The target is a pyridoxamine 5'-phosphate oxidase N-terminal domain-containing protein from Actinomycetota: MWIIVDGGQVVFNTGRDTPKGRALARDSRVVICVDDPHPPYSFVQVQGVASLTDDSPELLDIATRIARRYMGAERAEEFGRRNAVPGELVVRVRPTKVIAGFDISG

The starting binder is an antibody Fv: VH: QVQLVQSGAEVKKPGSSVKVSCKASGGNFKHFIFSWVRQAPGQGLEWMGRIDPMDDTTNYAQKFQGRVTITADESTSTAYMELSSLRSEDTAVYYCASRETIVRAGSPGKDIWGQGTMVTVSS VL: DIQMTQSPSSLSASVGDRVTITCRASQGISKMLAWYQQKPGKAPKLLIYDASKLYTGVPSRFSGSGSGTDFTFTISSLQPEDIATYYCQQHLSLPLTFGGGTKVEIK

This is the structural model for those sequences.
Amino acid sequence: MWIIVDGGQVVFNTGRDTPKGRALARDSRVVICVDDPHPPYSFVQVQGVASLTDDSPELLDIATRIARRYMGAERAEEFGRRNAVPGELVVRVRPTKVIAGFDISG
Amino acid sequence: QVQLVQSGAEVKKPGSSVKVSCKASGGNFKHFIFSWVRQAPGQGLEWMGRIDPMDDTTNYAQKFQGRVTITADESTSTAYMELSSLRSEDTAVYYCASRETIVRAGSPGKDIWGQGTMVTVSS
Amino acid sequence: DIQMTQSPSSLSASVGDRVTITCRASQGISKMLAWYQQKPGKAPKLLIYDASKLYTGVPSRFSGSGSGTDFTFTISSLQPEDIATYYCQQHLSLPLTFGGGTKVEIK
Repeated sequence: MWIIVDGGQVVFNTGRDTPKGRALARDSRVVICVDDPHPPYSFVQVQGVASLTDDSPELLDIATRIARRYMGAERAEEFGRRNAVPGELVVRVRPTKVIAGFDISG
Repeated sequence: QVQLVQSGAEVKKPGSSVKVSCKASGGNFKHFIFSWVRQAPGQGLEWMGRIDPMDDTTNYAQKFQGRVTITADESTSTAYMELSSLRSEDTAVYYCASRETIVRAGSPGKDIWGQGTMVTVSS
Repeated sequence: DIQMTQSPSSLSASVGDRVTITCRASQGISKMLAWYQQKPGKAPKLLIYDASKLYTGVPSRFSGSGSGTDFTFTISSLQPEDIATYYCQQHLSLPLTFGGGTKVEIK
């Protein structure tokens, strides 16, 4: 899952009618986990409360910034427009707890 | 039943400023984005800018950048648009328009417009 | 900025006629296009969003289609109460932009 951090929030997009989108609409509590599978192993878990917005200009902006992070500046606008499709919602997670861990072997 | 009620008509001299209010009732103010759209007599619709009351983020059309200020006051559920350095070309009806962005599946967000405020700029 | 070119600028038709209005975007906007109706002295009302979805309470004689740059708005059977000016609006990117409008009159 591709994400960015904006104003202290974790931000991504999801389809309104996907299993994930419907689950978030029912229960705004969410856990996001990112692992590094290489030594030294590490992870970041973000627990928080999600809000869902349906605003096409925001969706375009967020999709473009996500594309810039993962695909680089040259293709960001093309892929942002491609990914900013009808039915996509912007999800903003306000963190309530952040847990980070490292496996130090040595 | 979200309703938007705008302040009354104004007559202004060139070079002055006008501030139009848009009071929202019947909904959660922070769940809406508020836009300002104007229409000169006999002409089409022109988008000026918007504000998201959730975080006070504003966006302005470049034509109005530097002359327009859009604000929101959650405590009174009122959005404002102030246009400075008025010219005769700014004579228009000014509309506030709201779009509900915090939505649940199954229904489109509400799209609600105020009644419009006539601003006349003349010597 | 995305320019919206709307055609025709005006039209006159009889009650019961099929009316078609077109709108072209200067660059691709996916299906992020709305259609508004404005009667004299009144604020615009949203009829169609996302190119083809009917807004709440809008009669089914109104429809929209298109994607990318070319869009069509249709009134399947024109009624006297449909006398108005119709505007398209792209809602993909800021600044939001409107077409020039199409004035619809009854013969």

The site centres on target loop residues D54 and D55, the helical S56, P57 and L60, and a second loop carrying V85 and P86. VH meets the two aspartates, while VL covers the helix and second loop. Numbering is sequential along each chain. All structures and binding changes here come from a model's assessment of each interface, not from measurements.

## Variant 1: VH V103D

VH V103D makes predicted binding much weaker. V103, in CDR-H3, rests against target D54, and with aspartate there the model cannot place the Fv reliably. Setting one carboxylate beside another probably costs both repulsion and lost nonpolar packing. The starting design remains the running best.

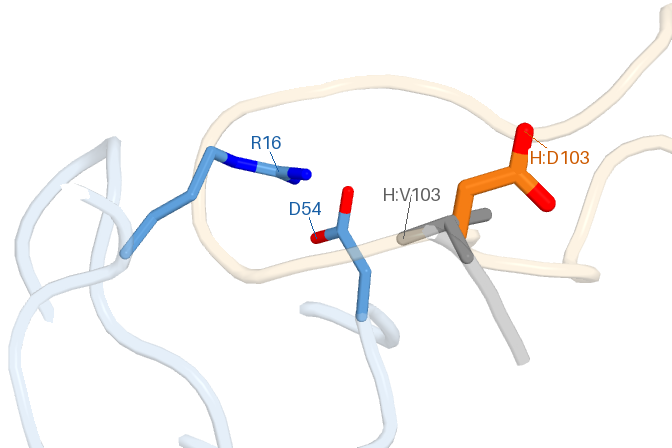
VH V103D overlaid on the earlier pose near target R16 and D54, with the old side chain gray, the new one orange and the target blue. In every panel, a dashed line is a polar contact in that particular model; the discussion ignores those that don't recur across predictions.

## Variant 2: VH E100L + VL S30N + VL H91L

With VH E100L + VL S30N + VL H91L, predicted affinity is higher. VL S30 only grazes target P86, whereas the longer asparagine hydrogen-bonds to the backbone of target R81 and A84. VL L91 gives up histidine's hydrogen bond to target S56, and VH 100 has no consistent contact either way. The new backbone bonds are a plausible source of the gain, though not tested alone. All three replacements carry forward.

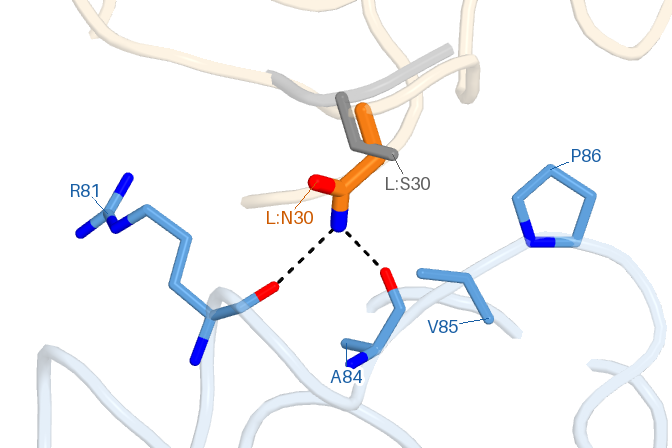
VL S30N with target R81, A84, V85 and P86.

## Variant 3: VH R99P + VL G28H + VL K31D

VH R99P + VL G28H + VL K31D scores far below the running best and is dropped. Beforehand, VH R99 holds target D54 by a salt bridge and a backbone hydrogen bond, the VL G28 backbone bonds to target R81, and VL K31 lies against target P86. Afterwards there is no dependable pose. Proline cannot replace arginine's charge, but any of the three could contribute.

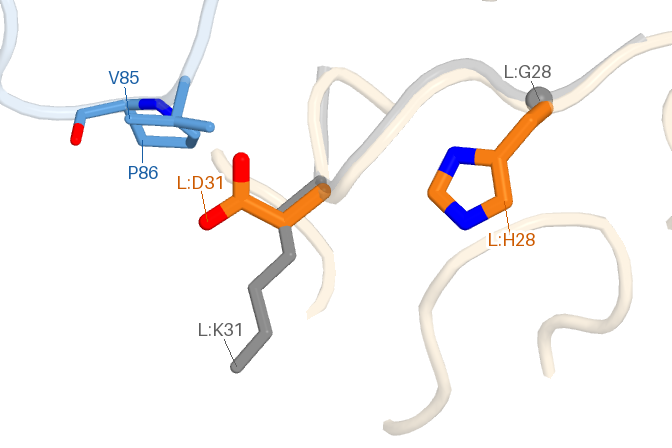
VL K31D and G28H overlaid on the earlier pose near target V85 and P86.

## Variant 4: VH A105E + VL D50N + VL L92F

VH A105E + VL D50N + VL L92F is a much poorer predicted binder, so it is discarded. In the running best, VL D50 sits against target P86, VL L92 sits against target L60, and VH A105 has no regular partner. The variant's placement is too uncertain to show which change matters.

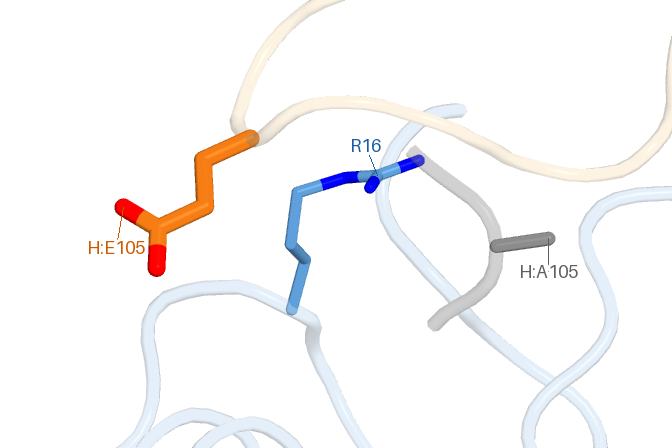
VH A105E overlaid on the earlier pose near target R16.

## Variant 5: VH T101P + VL D50S + VL S93T

For VH T101P + VL D50S + VL S93T, predicted affinity is far lower, and nothing is kept. No trustworthy pose emerges. VH T101 normally makes a backbone-to-backbone hydrogen bond with target D54, which proline could disrupt by removing the amide hydrogen and constraining the loop. VL D50 also changes again beside target P86, as does VL S93 at the edge of target L60, so the cause is unresolved.

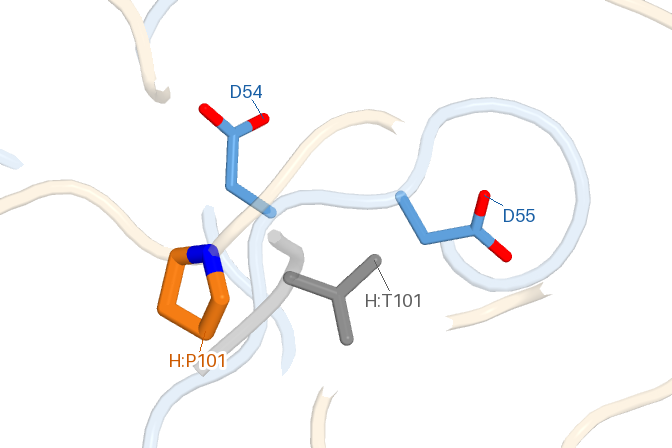
VH T101P overlaid on the earlier pose near target D54 and D55.

## Variant 6: VL L92F

On its own, VL L92F is predicted to be deleterious. Leucine contacts target L60, while phenylalanine contacts both L60 and R81, so the contacts do not explain the loss. The rigid ring may fit poorly among its present neighbours. The running best keeps leucine.

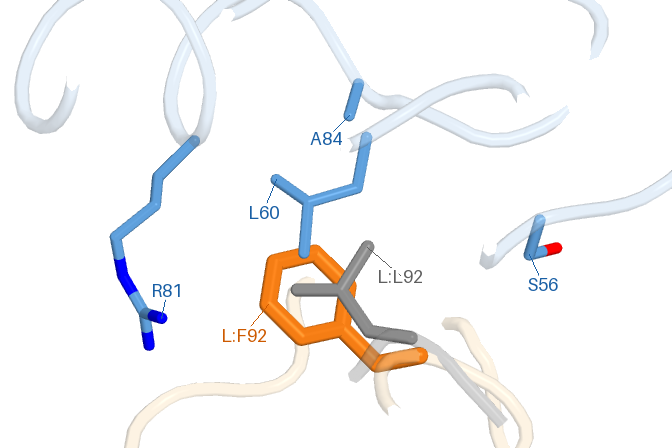
VL L92F with target S56, L60, R81 and A84.

## Variant 7: VH G109H

VH G109H gives stronger predicted binding and joins the running best. Neither residue contacts the target consistently. Replacing a flexible glycine might steady CDR-H3, but that is only an inference.

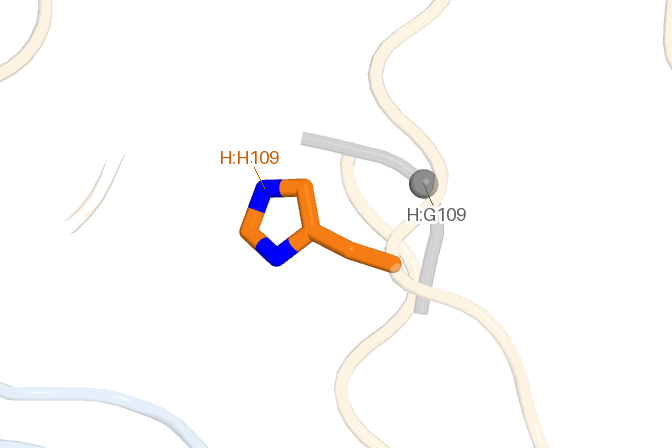
VH G109H, with no target residue close enough to draw.

## Variant 8: VL K31E + VL M32T + VL L92F

VL K31E + M32T + L92F is a better predicted binder and becomes the running best. VL E31 keeps the contact with target P86 despite the charge reversal. VL M32 lies across target S56, V85 and P86, whereas the smaller threonine only brushes S56 and P86, and VL N30 now picks up V85. VL F92 again reaches target L60 and R81.

The phenylalanine that hurts alone is thus acceptable in this combination. Shrinking VL 32 may make room for it, although the replacements' contributions cannot be separated.

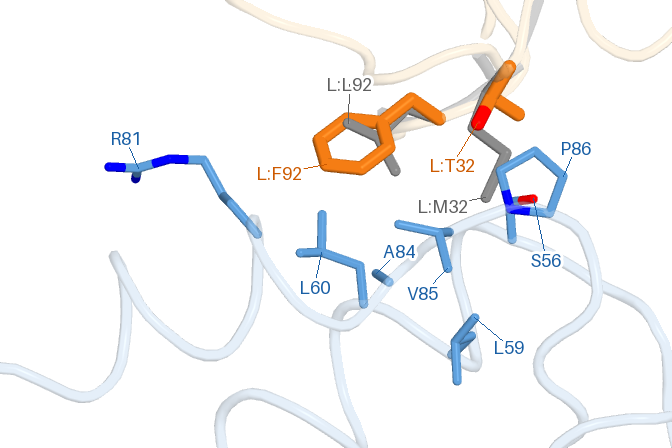
VL L92F and M32T with target S56, L60, R81, A84, V85 and P86.

## Variant 9: VH H31D + VH A105E + VL S93E

VH H31D + VH A105E + VL S93E is predicted to be beneficial, and all three are retained. VL 93 goes from skimming target L60 to packing against it and forming a salt bridge with target R81, which also gains a hydrogen bond from VL Q27. Glutamate suits this spot, with methylenes for the leucine and a carboxylate for the arginine.

VH A105 by now has a backbone hydrogen bond to target A25 and rests on R26. Glutamate keeps both and adds packing on A25. VH 31 makes no lasting contact before or after.

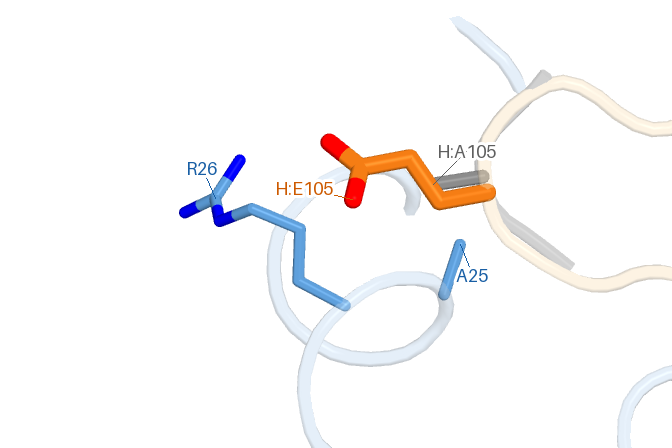
VH A105E with target A25 and R26.

## Variant 10: VH R104L + VH S107T + VL L91Q

Predicted binding is essentially unchanged by VH R104L + VH S107T + VL L91Q, so the running best stands. All three positions remain marginal: VH 104 near target A25, VH 107 near R16, and VL 91 near S56 and P57. VH V103 gains a contact with target T53 without evident benefit.

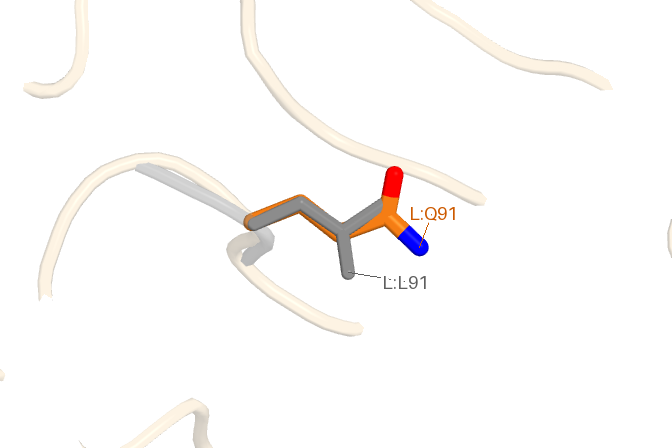
VL L91Q, with no target residue near enough to be shown.

## Variant 11: VH E105A

The reversion VH E105A is predicted to be neutral, and glutamate stays. Alanine makes the same backbone hydrogen bond to target A25 and the same packing on A25 and R26. This contact apparently needs no charge, which suggests that the gain in variant 9 owes more to its other replacements.

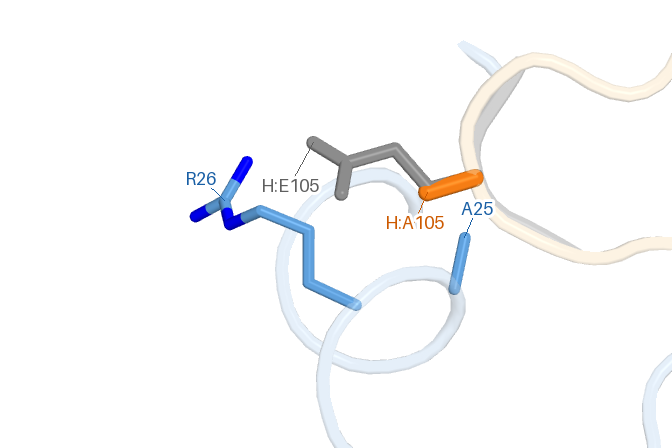
VH E105A with target A25 and R26.

## Variant 12: VL D50I

VL D50I scores far below the running best and is rejected. Aspartate in CDR-L2 packs against target P86, and isoleucine leaves the model without a convincing pose. A hydrophobic residue might seem a natural partner for proline, but the asparagine and serine variants also fare badly, albeit with other changes. The carboxylate itself may matter, in a way the packing contact does not reveal.

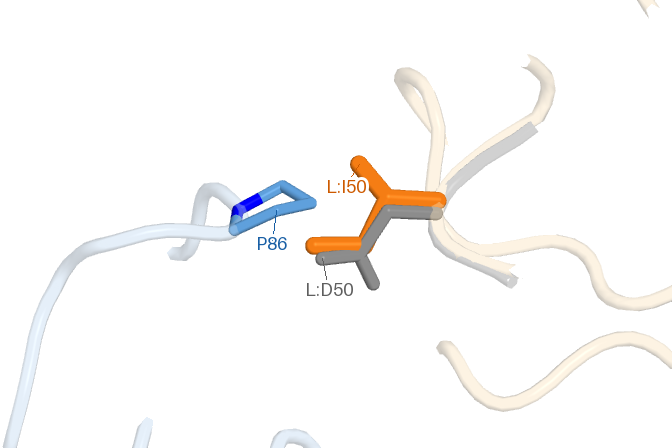
VL D50I overlaid on the earlier pose beside target P86.

## Variant 13: VH I33V + VL T32L + VL L94E

With VH I33V + VL T32L + VL L94E, predicted binding is much weaker, and the set is dropped. It trims the side chain touching target D55, adds bulk near S56 and P86, and puts a charge where VL L94 covers target P57. Each could be costly, and no reliable pose is available to tell them apart.

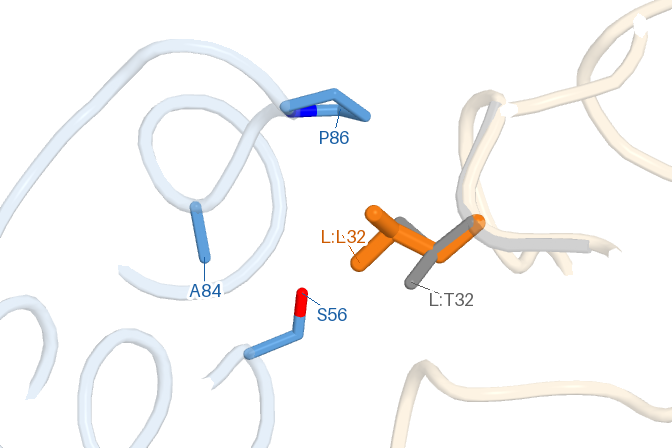
VL T32L overlaid on the earlier pose near target S56, A84 and P86.

## Variant 14: VH S107Q + VL E31V + VL L91F

Predicted affinity is lower for VH S107Q + VL E31V + VL L91F, leaving the running best in place. VL V31 still meets target P86, and VL F91 only skims S56 and P57, as leucine does. VH 107 loses its faint contact with target R16, and VL N30 loses its packing on V85. These small losses may add up.

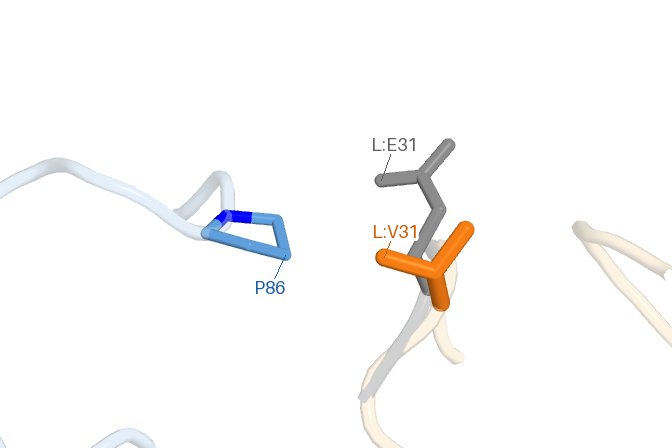
VL E31V beside target P86.

## Variant 15: VH R50K + VL L91Q + VL F92L

VH R50K + VL L91Q + VL F92L scores about level with the running best and is not adopted. Lysine loses VH R50's salt bridge to target D55 and its packing on P57. VL L92 keeps target L60 but gives up R81 and A84, while VL 91 stays peripheral. VH T101 gains packing on D55, which may compensate in part, but the contacts do not fully explain why so little changes.

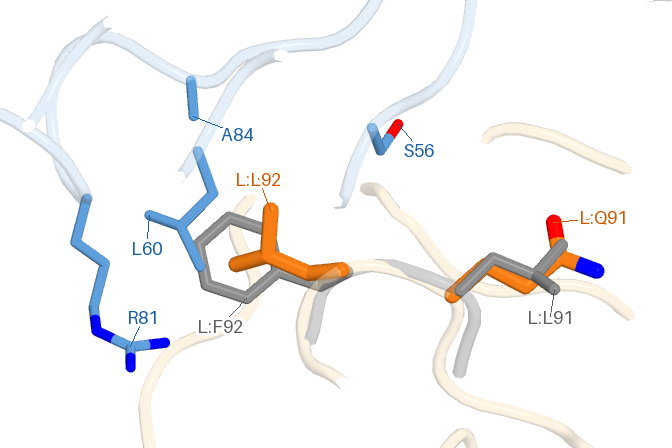
VL F92L and L91Q with target S56, L60, R81 and A84.

## Variant 16: VH S107W + VL G28D + VL D50L

VH S107W + VL G28D + VL D50L is a far poorer predicted binder, with no well-defined pose, and is discarded. It adds a large ring near target R16, replaces the glycine whose backbone bonds to R81, and removes the aspartate beside P86. The result agrees with the other VL D50 replacements, though its companions may share the blame.

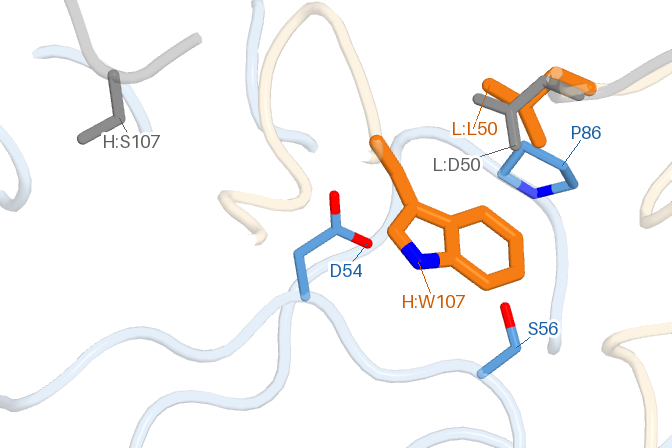
VH S107W and VL D50L overlaid on the earlier pose near target D54, S56 and P86.

## The resulting design

The best design overall is variant 9, with a confidently modelled interface and predicted binding far stronger than at the start. It carries VH H31D + E100L + A105E + G109H and VL S30N + K31E + M32T + H91L + L92F + S93E.

Its sequence is: VH: QVQLVQSGAEVKKPGSSVKVSCKASGGNFKDFIFSWVRQAPGQGLEWMGRIDPMDDTTNYAQKFQGRVTITADESTSTAYMELSSLRSEDTAVYYCASRLTIVREGSPHKDIWGQGTMVTVSS VL: DIQMTQSPSSLSASVGDRVTITCRASQGINETLAWYQQKPGKAPKLLIYDASKLYTGVPSRFSGSGSGTDFTFTISSLQPEDIATYYCQQLFELPLTFGGGTKVEIK

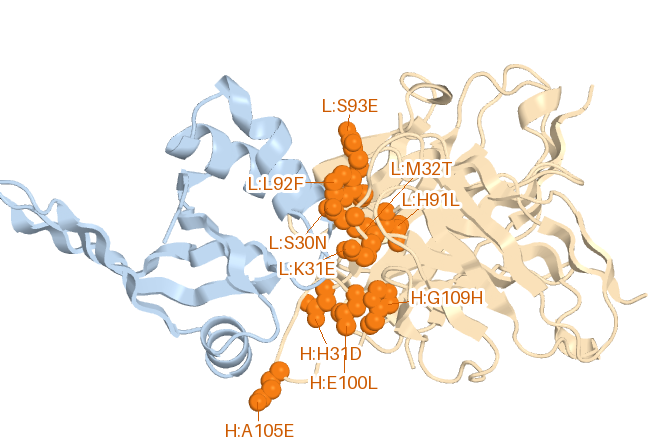
The final complex, with the target pale blue, the binder pale orange and side chains that differ from the start as orange spheres.

## What the target wants

Around target D54 and D55, the predictions favor basic and nonpolar side chains backed by main-chain hydrogen bonds. VH R99 and R50 pair with D55, although R50 appears replaceable in one combination. VH I33 packs on D55, and VH T101 bonds to the D54 backbone. VH V103 bonds to the backbone of target L52 and packs among R16, L52, D54 and L89. At VH 105, alanine and glutamate serve equally.

On the VL side, they favor polar partners around target R81: Q27, the G28 backbone, N30 and the acidic E93. Hydrophobic residues at VL 92 and 94 cover target L60 and P57, with phenylalanine at 92 faring well only in designs that also have E31 and T32. VL D50 and E31 lie against target P86.

The clearest things to avoid are aspartate at VH 103 and replacement of VL D50. Prolines at VH 99 or 101, replacements of VL G28 and a charge at VL 94 are also suspect, though each appears only alongside other changes.